On this target, a DUF4440 domain-containing protein, the binder covers a largely hydrophobic stretch of strands, the neighbouring loops and part of a helix rich in charged residues. Nothing here has been made or assayed: structures and outcomes alike are computed.

Target sequence: MDDRQTIVRANVLKAAVEDLLNNRQLSVEEAMDRHFSPDFRQCTNGFREDRTAVSERIVQLREDLQHATFVVRDEFCCGNRYAQRHTIALAMRHGPALALNVYVFAERDADGRFLWIDEAVHPAAVA

The 64-residue starting minibinder, our first template: MKPPSARLIRAMQLVMVRNMFPRAPESTYEELREIVEGLDEEERRQFRRFLRMDDRIQERKRRR

A model of the two together, with the target as the first chain:
Amino acid sequence: MDDRQTIVRANVLKAAVEDLLNNRQLSVEEAMDRHFSPDFRQCTNGFREDRTAVSERIVQLREDLQHATFVVRDEFCCGNRYAQRHTIALAMRHGPALALNVYVFAERDADGRFLWIDEAVHPAAVA
Amino acid sequence: MKPPSARLIRAMQLVMVRNMFPRAPESTYEELREIVEGLDEEERRQFRRFLRMDDRIQERKRRR
Repeated sequence: MDDRQTIVRANVLKAAVEDLLNNRQLSVEEAMDRHFSPDFRQCTNGFREDRTAVSERIVQLREDLQHATFVVRDEFCCGNRYAQRHTIALAMRHGPALALNVYVFAERDADGRFLWIDEAVHPAAVA
Repeated sequence: MKPPSARLIRAMQLVMVRNMFPRAPESTYEELREIVEGLDEEERRQFRRFLRMDDRIQERKRRR
């Protein structure tokens, strides 16, 4: 039996998002350095961003956000390739709370940092 | 003051998603348009007030 069962519950992306959105003892840059490659790139619904653009968007989100609740629905690793889906609920300082369904494919480097994330993000159908 | 209706809350949520991500699914824009076209006068007034608040928040971010 290989180690597939021991990999399934790693919560890799959850840990990254917790540091980015909920851990106010870290700057966004510190959280990014912990979990993401210096050359990290992201694609969200077909729109490409470099690491700097992602970091700036997270800085802006932190200003509007009270708390994020991240629930892992599936998580798989095979070598350096990574797949995950989750629901994230965002309690916002202004306006109603949001819920999003997110589907992720990614690759991690030898240090376990994300090299790239390709994600599809959808507003949840239920309020 | 009247609490927002469920469809008004949904419209507010869709605006926030549109503003939060560099791109939203096309269905997000379609759903938002359909809701806004169906709002009654009170809902439309509440929605415009929400949009003015959101514009002020986004303007402050650009000036930092």

Binder Leu14 rests on target Pro123, loop residue Arg23 on target Asn45 and Phe47, and Arg64 pairs with target Glu63. Should tyrosine in place of Leu14, serine in place of Arg23 and tyrosine in place of Arg64 weaken binding or strengthen it?

Result: Predicted binding is far weaker. No reliable pose emerges, so contacts cannot explain the loss.

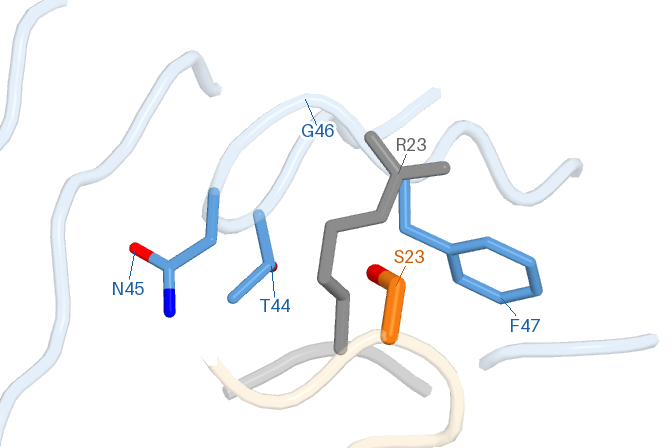
Serine in place of Arg23 near target Asn45 and Phe47, with the old side chain gray, the new orange and target residues blue. Each close-up shows one of several predicted models, with close polar atoms joined by dashes; the text goes by what most predictions agree on, which may be fewer bonds.

Phe50, in the binder's third helix, grazes target Gly95 and Pro96. With isoleucine in its place, does the binder attach better?

Result: No, it is predicted to attach less well. Ile50 makes no lasting contact, and binder Met16, Met20 and Met53 lose target Gly95, Met92 and His94, respectively. The ring may brace these methionines.

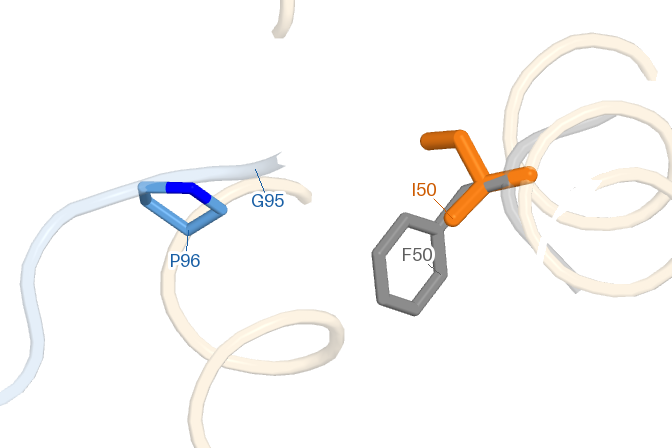
Isoleucine in place of Phe50, with target Gly95 and Pro96.

Ala24, in the binder's loop, brushes target Asn45. How does leucine in its place change affinity?

Result: Predicted affinity rises, and this variant becomes the template. Leu24 lightly touches target Asn45 and Val121, while target Pro123 trades binder Val17 and Pro25 for Thr28. The larger side chain may help by resettling the loop.

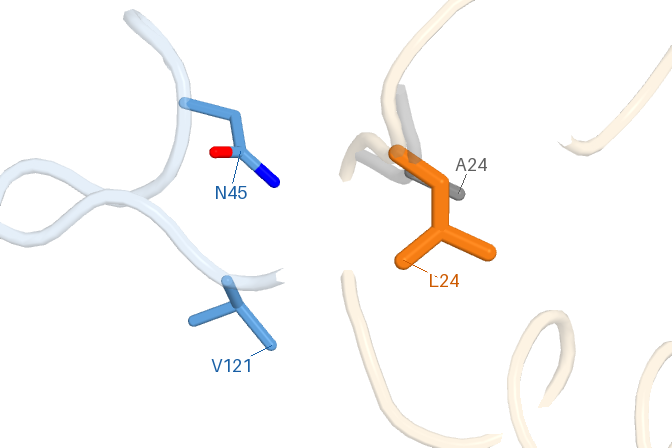
Leucine in place of Ala24, with target Asn45 and Val121.

Binder Arg23 lies against target Asn45 and Phe47, with a backbone hydrogen bond to Asn45. How does proline in its place compare?

Result: Modelled binding is weaker. The bond survives but the packing goes, and binder Met20 and Pro22 lose their hold on target Arg57. Proline's rigid ring may distort the loop.

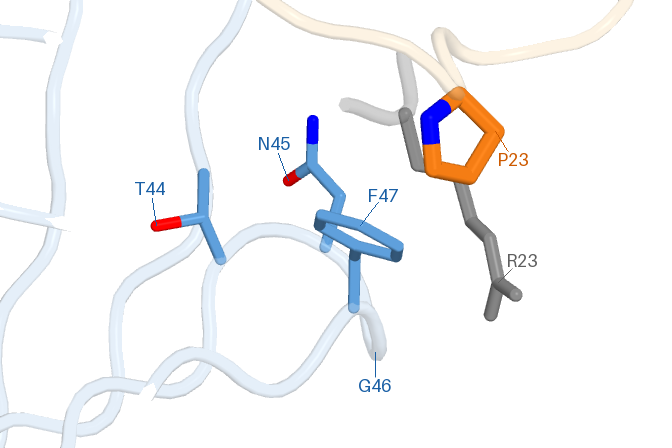
Proline in place of Arg23, with target Asn45 and Phe47.

Binder Arg10 hydrogen-bonds to target Ala124's backbone, Met53 meets target His94, and Lys61 forms a salt bridge with target Asp64. Is a better binder on offer with lysine, threonine and asparagine in their respective places?

Result: No, predicted binding declines. Lys10 hardly reaches Ala124, Thr53 loses His94, and Asn61 offers Asp64 only a hydrogen bond. Shorter reach at any of these sites could be responsible.

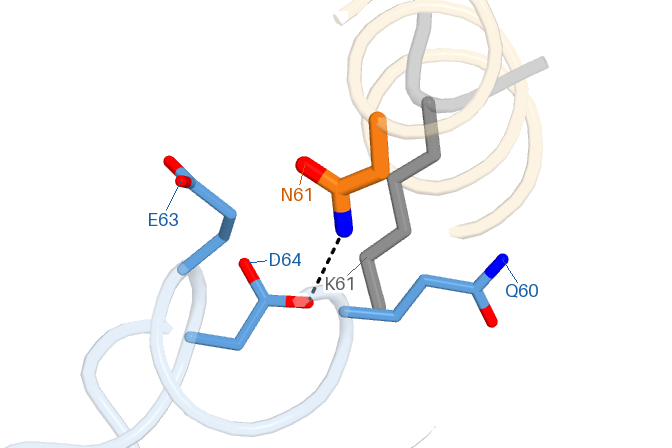
Asparagine in place of Lys61, with target Gln60, Glu63 and Asp64.

Binder Ile9 touches target Pro96, Met16 spans target Met92, Gly95, Pro96 and Leu98, and Arg23 covers target Asn45 and Phe47. Should leucine, valine and phenylalanine in their respective places bind worse or better?

Result: Far worse, by prediction. Phe23 preserves the loop contacts, but Leu9 only skims Pro96, and Val16 loses Met92 and Gly95. Thinner packing along the first helix is a plausible cause.

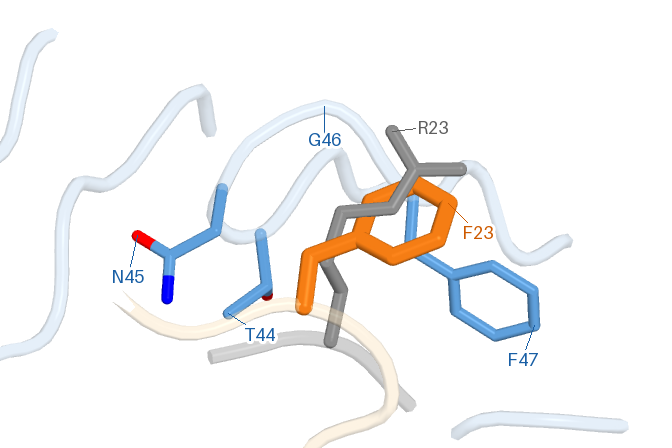
Phenylalanine in place of Arg23, with target Asn45, Gly46 and Phe47.

Binder Arg10 bonds to target Ala124 and Lys61 to target Gln60 and Asp64, while Arg64 currently lacks a stable partner. Do lysine, isoleucine and leucine in their respective places improve attachment?

Result: No, computed attachment is much poorer. Lys10 just grazes Ala124, and neither Ile61 nor Leu64 engages the target. Losing the polar links probably contributes.

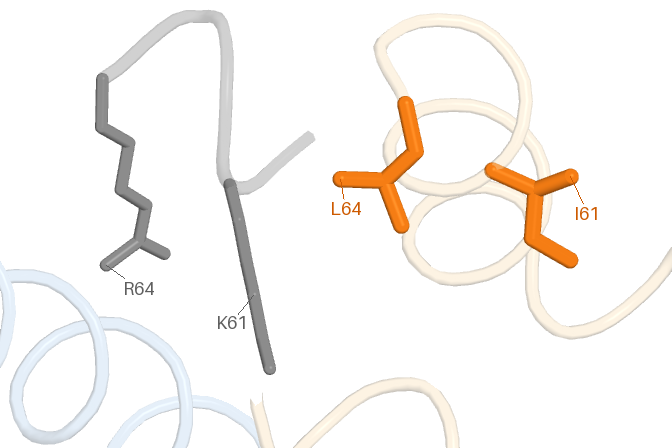
Isoleucine in place of Lys61 and leucine in place of Arg64, with the old binder overlaid on the new pose.

Arg10, in the binder's first helix, hydrogen-bonds to target Ala124's backbone. What does leucine in its place do to affinity?

Result: It lowers predicted affinity. Leu10 holds no contact; its side chain cannot hydrogen-bond and seems too short to compensate by packing.

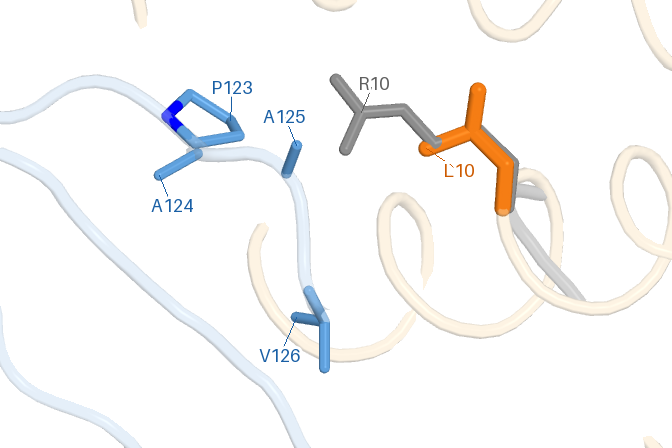
Leucine in place of Arg10, with target Pro123 through Val126.

Binder Met20 nestles among target Leu61, Leu90, Met92 and Leu98, Arg23 meets target Asn45 and Phe47, and Thr28 touches target Pro123. How does a variant with valine, tyrosine and phenylalanine in their respective places bind?

Result: Much more weakly than the template, as modelled. Tyr23 and Phe28 retain the old partners, but Val20 packs against Leu61 alone. Short, branched valine probably leaves this hydrophobic patch underfilled.

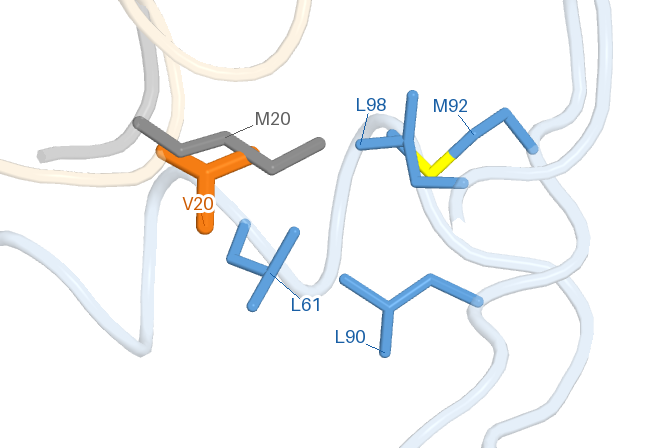
Valine in place of Met20, with target Leu61, Leu90, Met92 and Leu98.

Binder Met16 covers target Met92, Gly95, Pro96 and Leu98, Gln58 brushes target Asp64, and Arg64 is unengaged. With asparagine, lysine and glutamate in their respective places, is the variant worth keeping?

Result: No, expected binding falls sharply. Asn16 retains only Leu98, and the other two find no partner. A small polar residue likely suits this nonpolar surface poorly, though the charge changes may also matter.

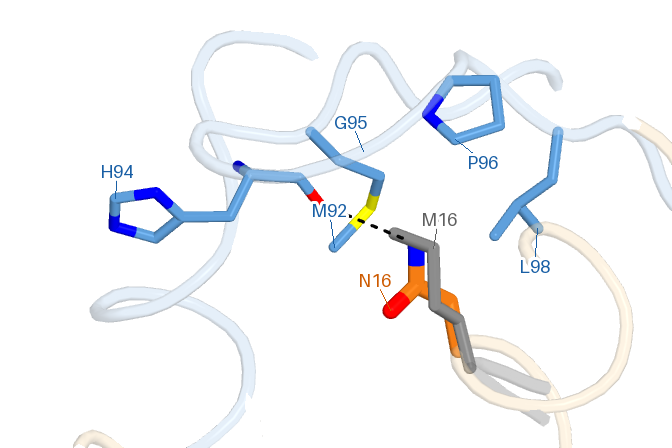
Asparagine in place of Met16, with target Met92, Gly95, Pro96 and Leu98.

Binder Gln13 hydrogen-bonds to target Ala97's backbone, Pro22 sits against target Phe47 and Arg57, and Leu24 skims target Asn45 and Val121. Should leucine, histidine and serine in their respective places hurt binding or help it?

Result: They are predicted to hurt greatly, leaving no dependable pose. Leucine's side chain cannot make glutamine's hydrogen bond, but no mutation can be singled out.

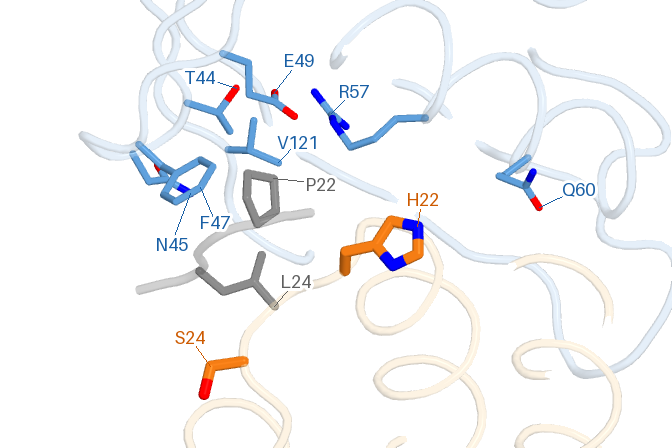
Histidine in place of Pro22 and serine in place of Leu24, overlaid on the earlier pose near target Asn45, Phe47, Arg57 and Val121.

Binder Ala6 and Asp55 have no stable target contact, while Arg10 bonds to target Ala124. With glutamate in place of Ala6, tryptophan in place of Arg10 and asparagine in place of Asp55, does the binder attach better?

Result: Yes, predicted attachment improves, and all three mutations enter the template. Trp10 lies against target Pro123 and Ala124, while Glu6 and Asn55 stay unengaged. The broad ring may supply packing that leucine and lysine cannot, although its contribution is not isolated.

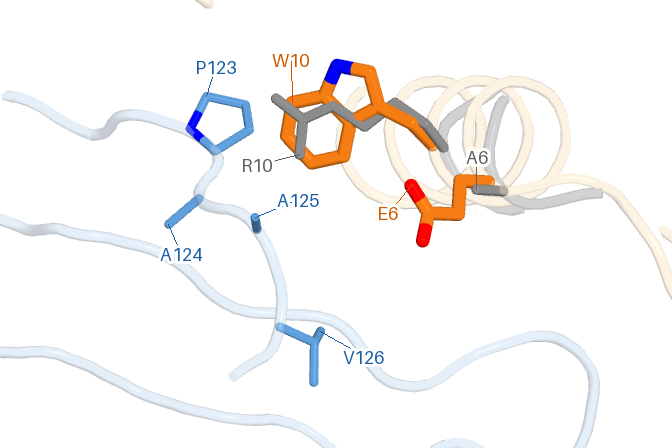
Tryptophan in place of Arg10 and glutamate in place of Ala6, with target Pro123 through Val126.

Binder Gln13 bonds to target Ala97, Pro22 now meets target Thr44, Phe47, Glu49 and Arg57, and Arg64 pairs with target Glu56 and Glu63. How do isoleucine in place of Gln13 and asparagine in place of both Pro22 and Arg64 change affinity?

Result: Computed affinity drops steeply. The binder's placement is too uncertain to show why.

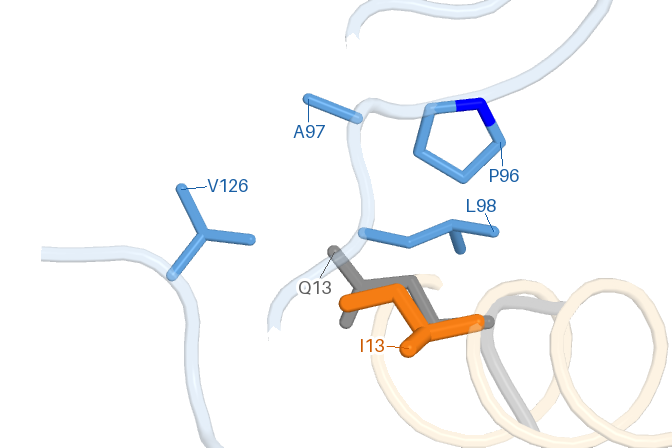
Isoleucine in place of Gln13, overlaid on the earlier pose near target Pro96, Ala97 and Leu98.

Binder Gln13 bonds to target Ala97, Arg23 to target Asn45 and Gly46, and Lys61 to target Asp64. How does a variant with asparagine, histidine and tyrosine in their respective places compare with the template?

Result: It is expected to bind far more weakly. Several polar links may fail together, but there is no trustworthy pose to check.

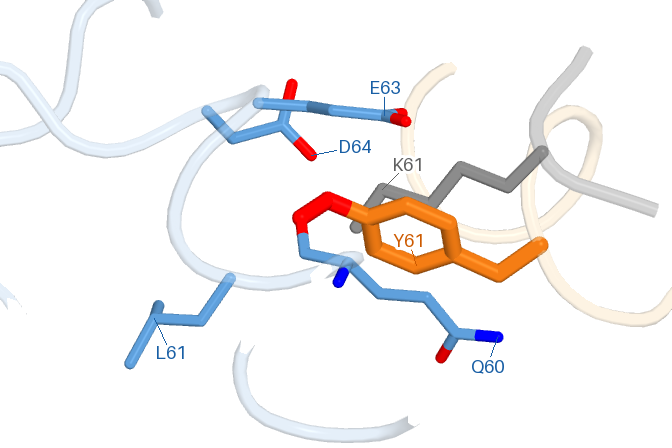
Tyrosine in place of Lys61, with target Gln60, Glu63 and Asp64.

Binder Pro22 fits among target Thr44, Phe47, Glu49 and Arg57. Does phenylalanine in its place give a binder worth keeping?

Result: No, predicted binding declines severely. Phe22 retains only Phe47, and binder Met20 loses target Leu98 and its backbone bond to target Arg57. Compact proline probably both fits this spot and shapes the loop.

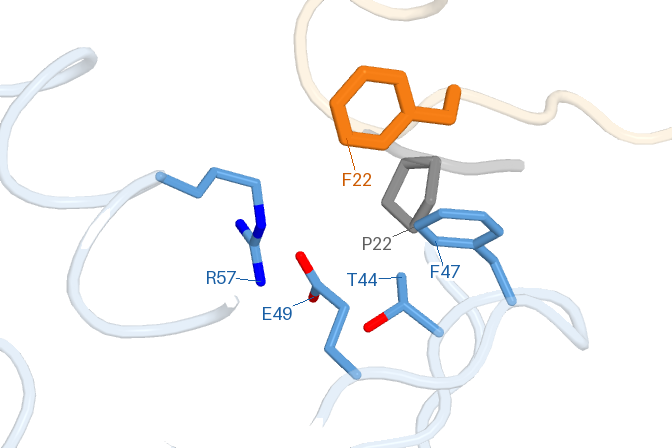
Phenylalanine in place of Pro22, with target Thr44, Phe47, Glu49 and Arg57.

Binder Gln13 bonds to target Ala97, Leu24 grazes target Asn45 and Val121, and Ile57 leans on target His94. Should isoleucine, tyrosine and leucine in their respective places bind worse or better?

Result: Far worse, by prediction, with no convincing pose. Every variant replacing Gln13 shares this fate, suggesting that its hydrogen bond matters, though it is never mutated alone.

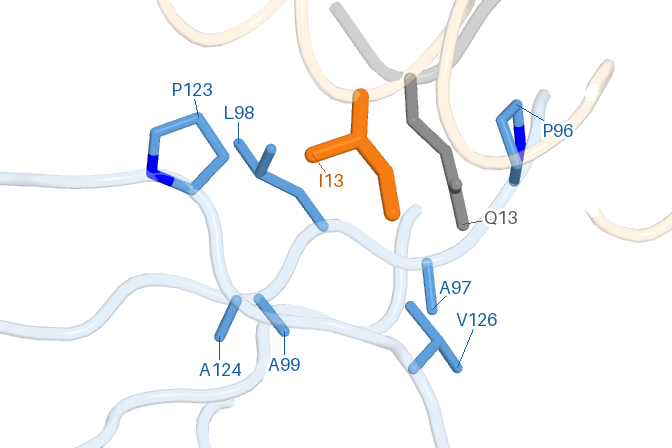
Isoleucine in place of Gln13, with target Pro96, Ala97 and Leu98.

Binder Leu14 rests on target Pro123, Leu24 brushes target Asn45 and Val121, and Pro25 meets target His122. Do alanine, methionine and asparagine in their respective places improve attachment?

Result: No, modelled attachment is far poorer. Lost packing or a looser loop could contribute, but the pose is too uncertain to tell.

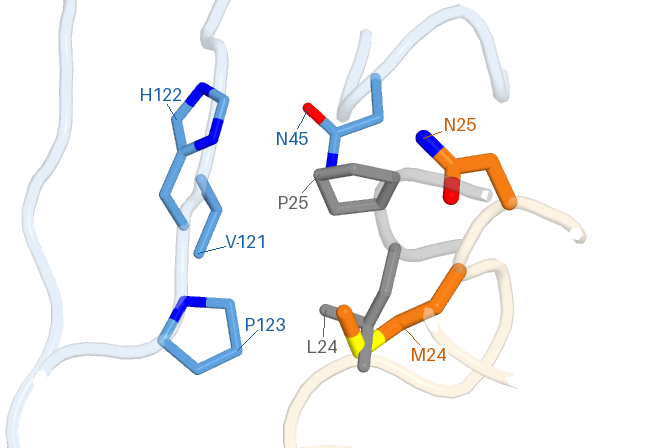
Asparagine in place of Pro25 and methionine in place of Leu24, overlaid on the earlier pose near target Asn45, Val121, His122 and Pro123.

The best design carries Glu6, Trp10, Leu24 and Asn55, and is predicted to bind far better than the start: MKPPSERLIWAMQLVMVRNMFPRLPESTYEELREIVEGLDEEERRQFRRFLRMDNRIQERKRRR

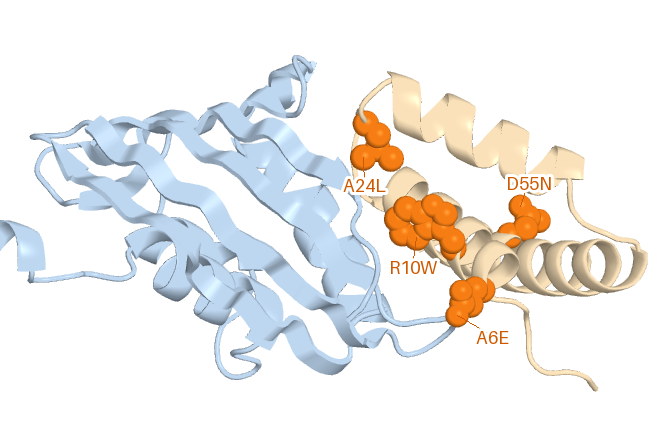
The final complex, with the target pale blue, the binder pale orange and side chains that differ from the start as orange spheres.

The predictions favor long, flexible hydrophobic side chains at binder positions 16 and 20, over target Met92 and Leu98, with glutamine at 13 reaching target Ala97's backbone. Position 10 appears to suit a broad ring or a long hydrogen-bond donor. In the binder's loop they favor Pro22 and Arg23 against target Phe47, followed by Leu24; in its third helix, a supporting Phe50 and a positive Lys61 facing target Asp64.

Single mutations argue against leucine at 10, phenylalanine at 22, proline at 23 and isoleucine at 50. Combined mutations warn, less conclusively, against shortening the interface methionines, replacing Gln13 or removing the charge at 61.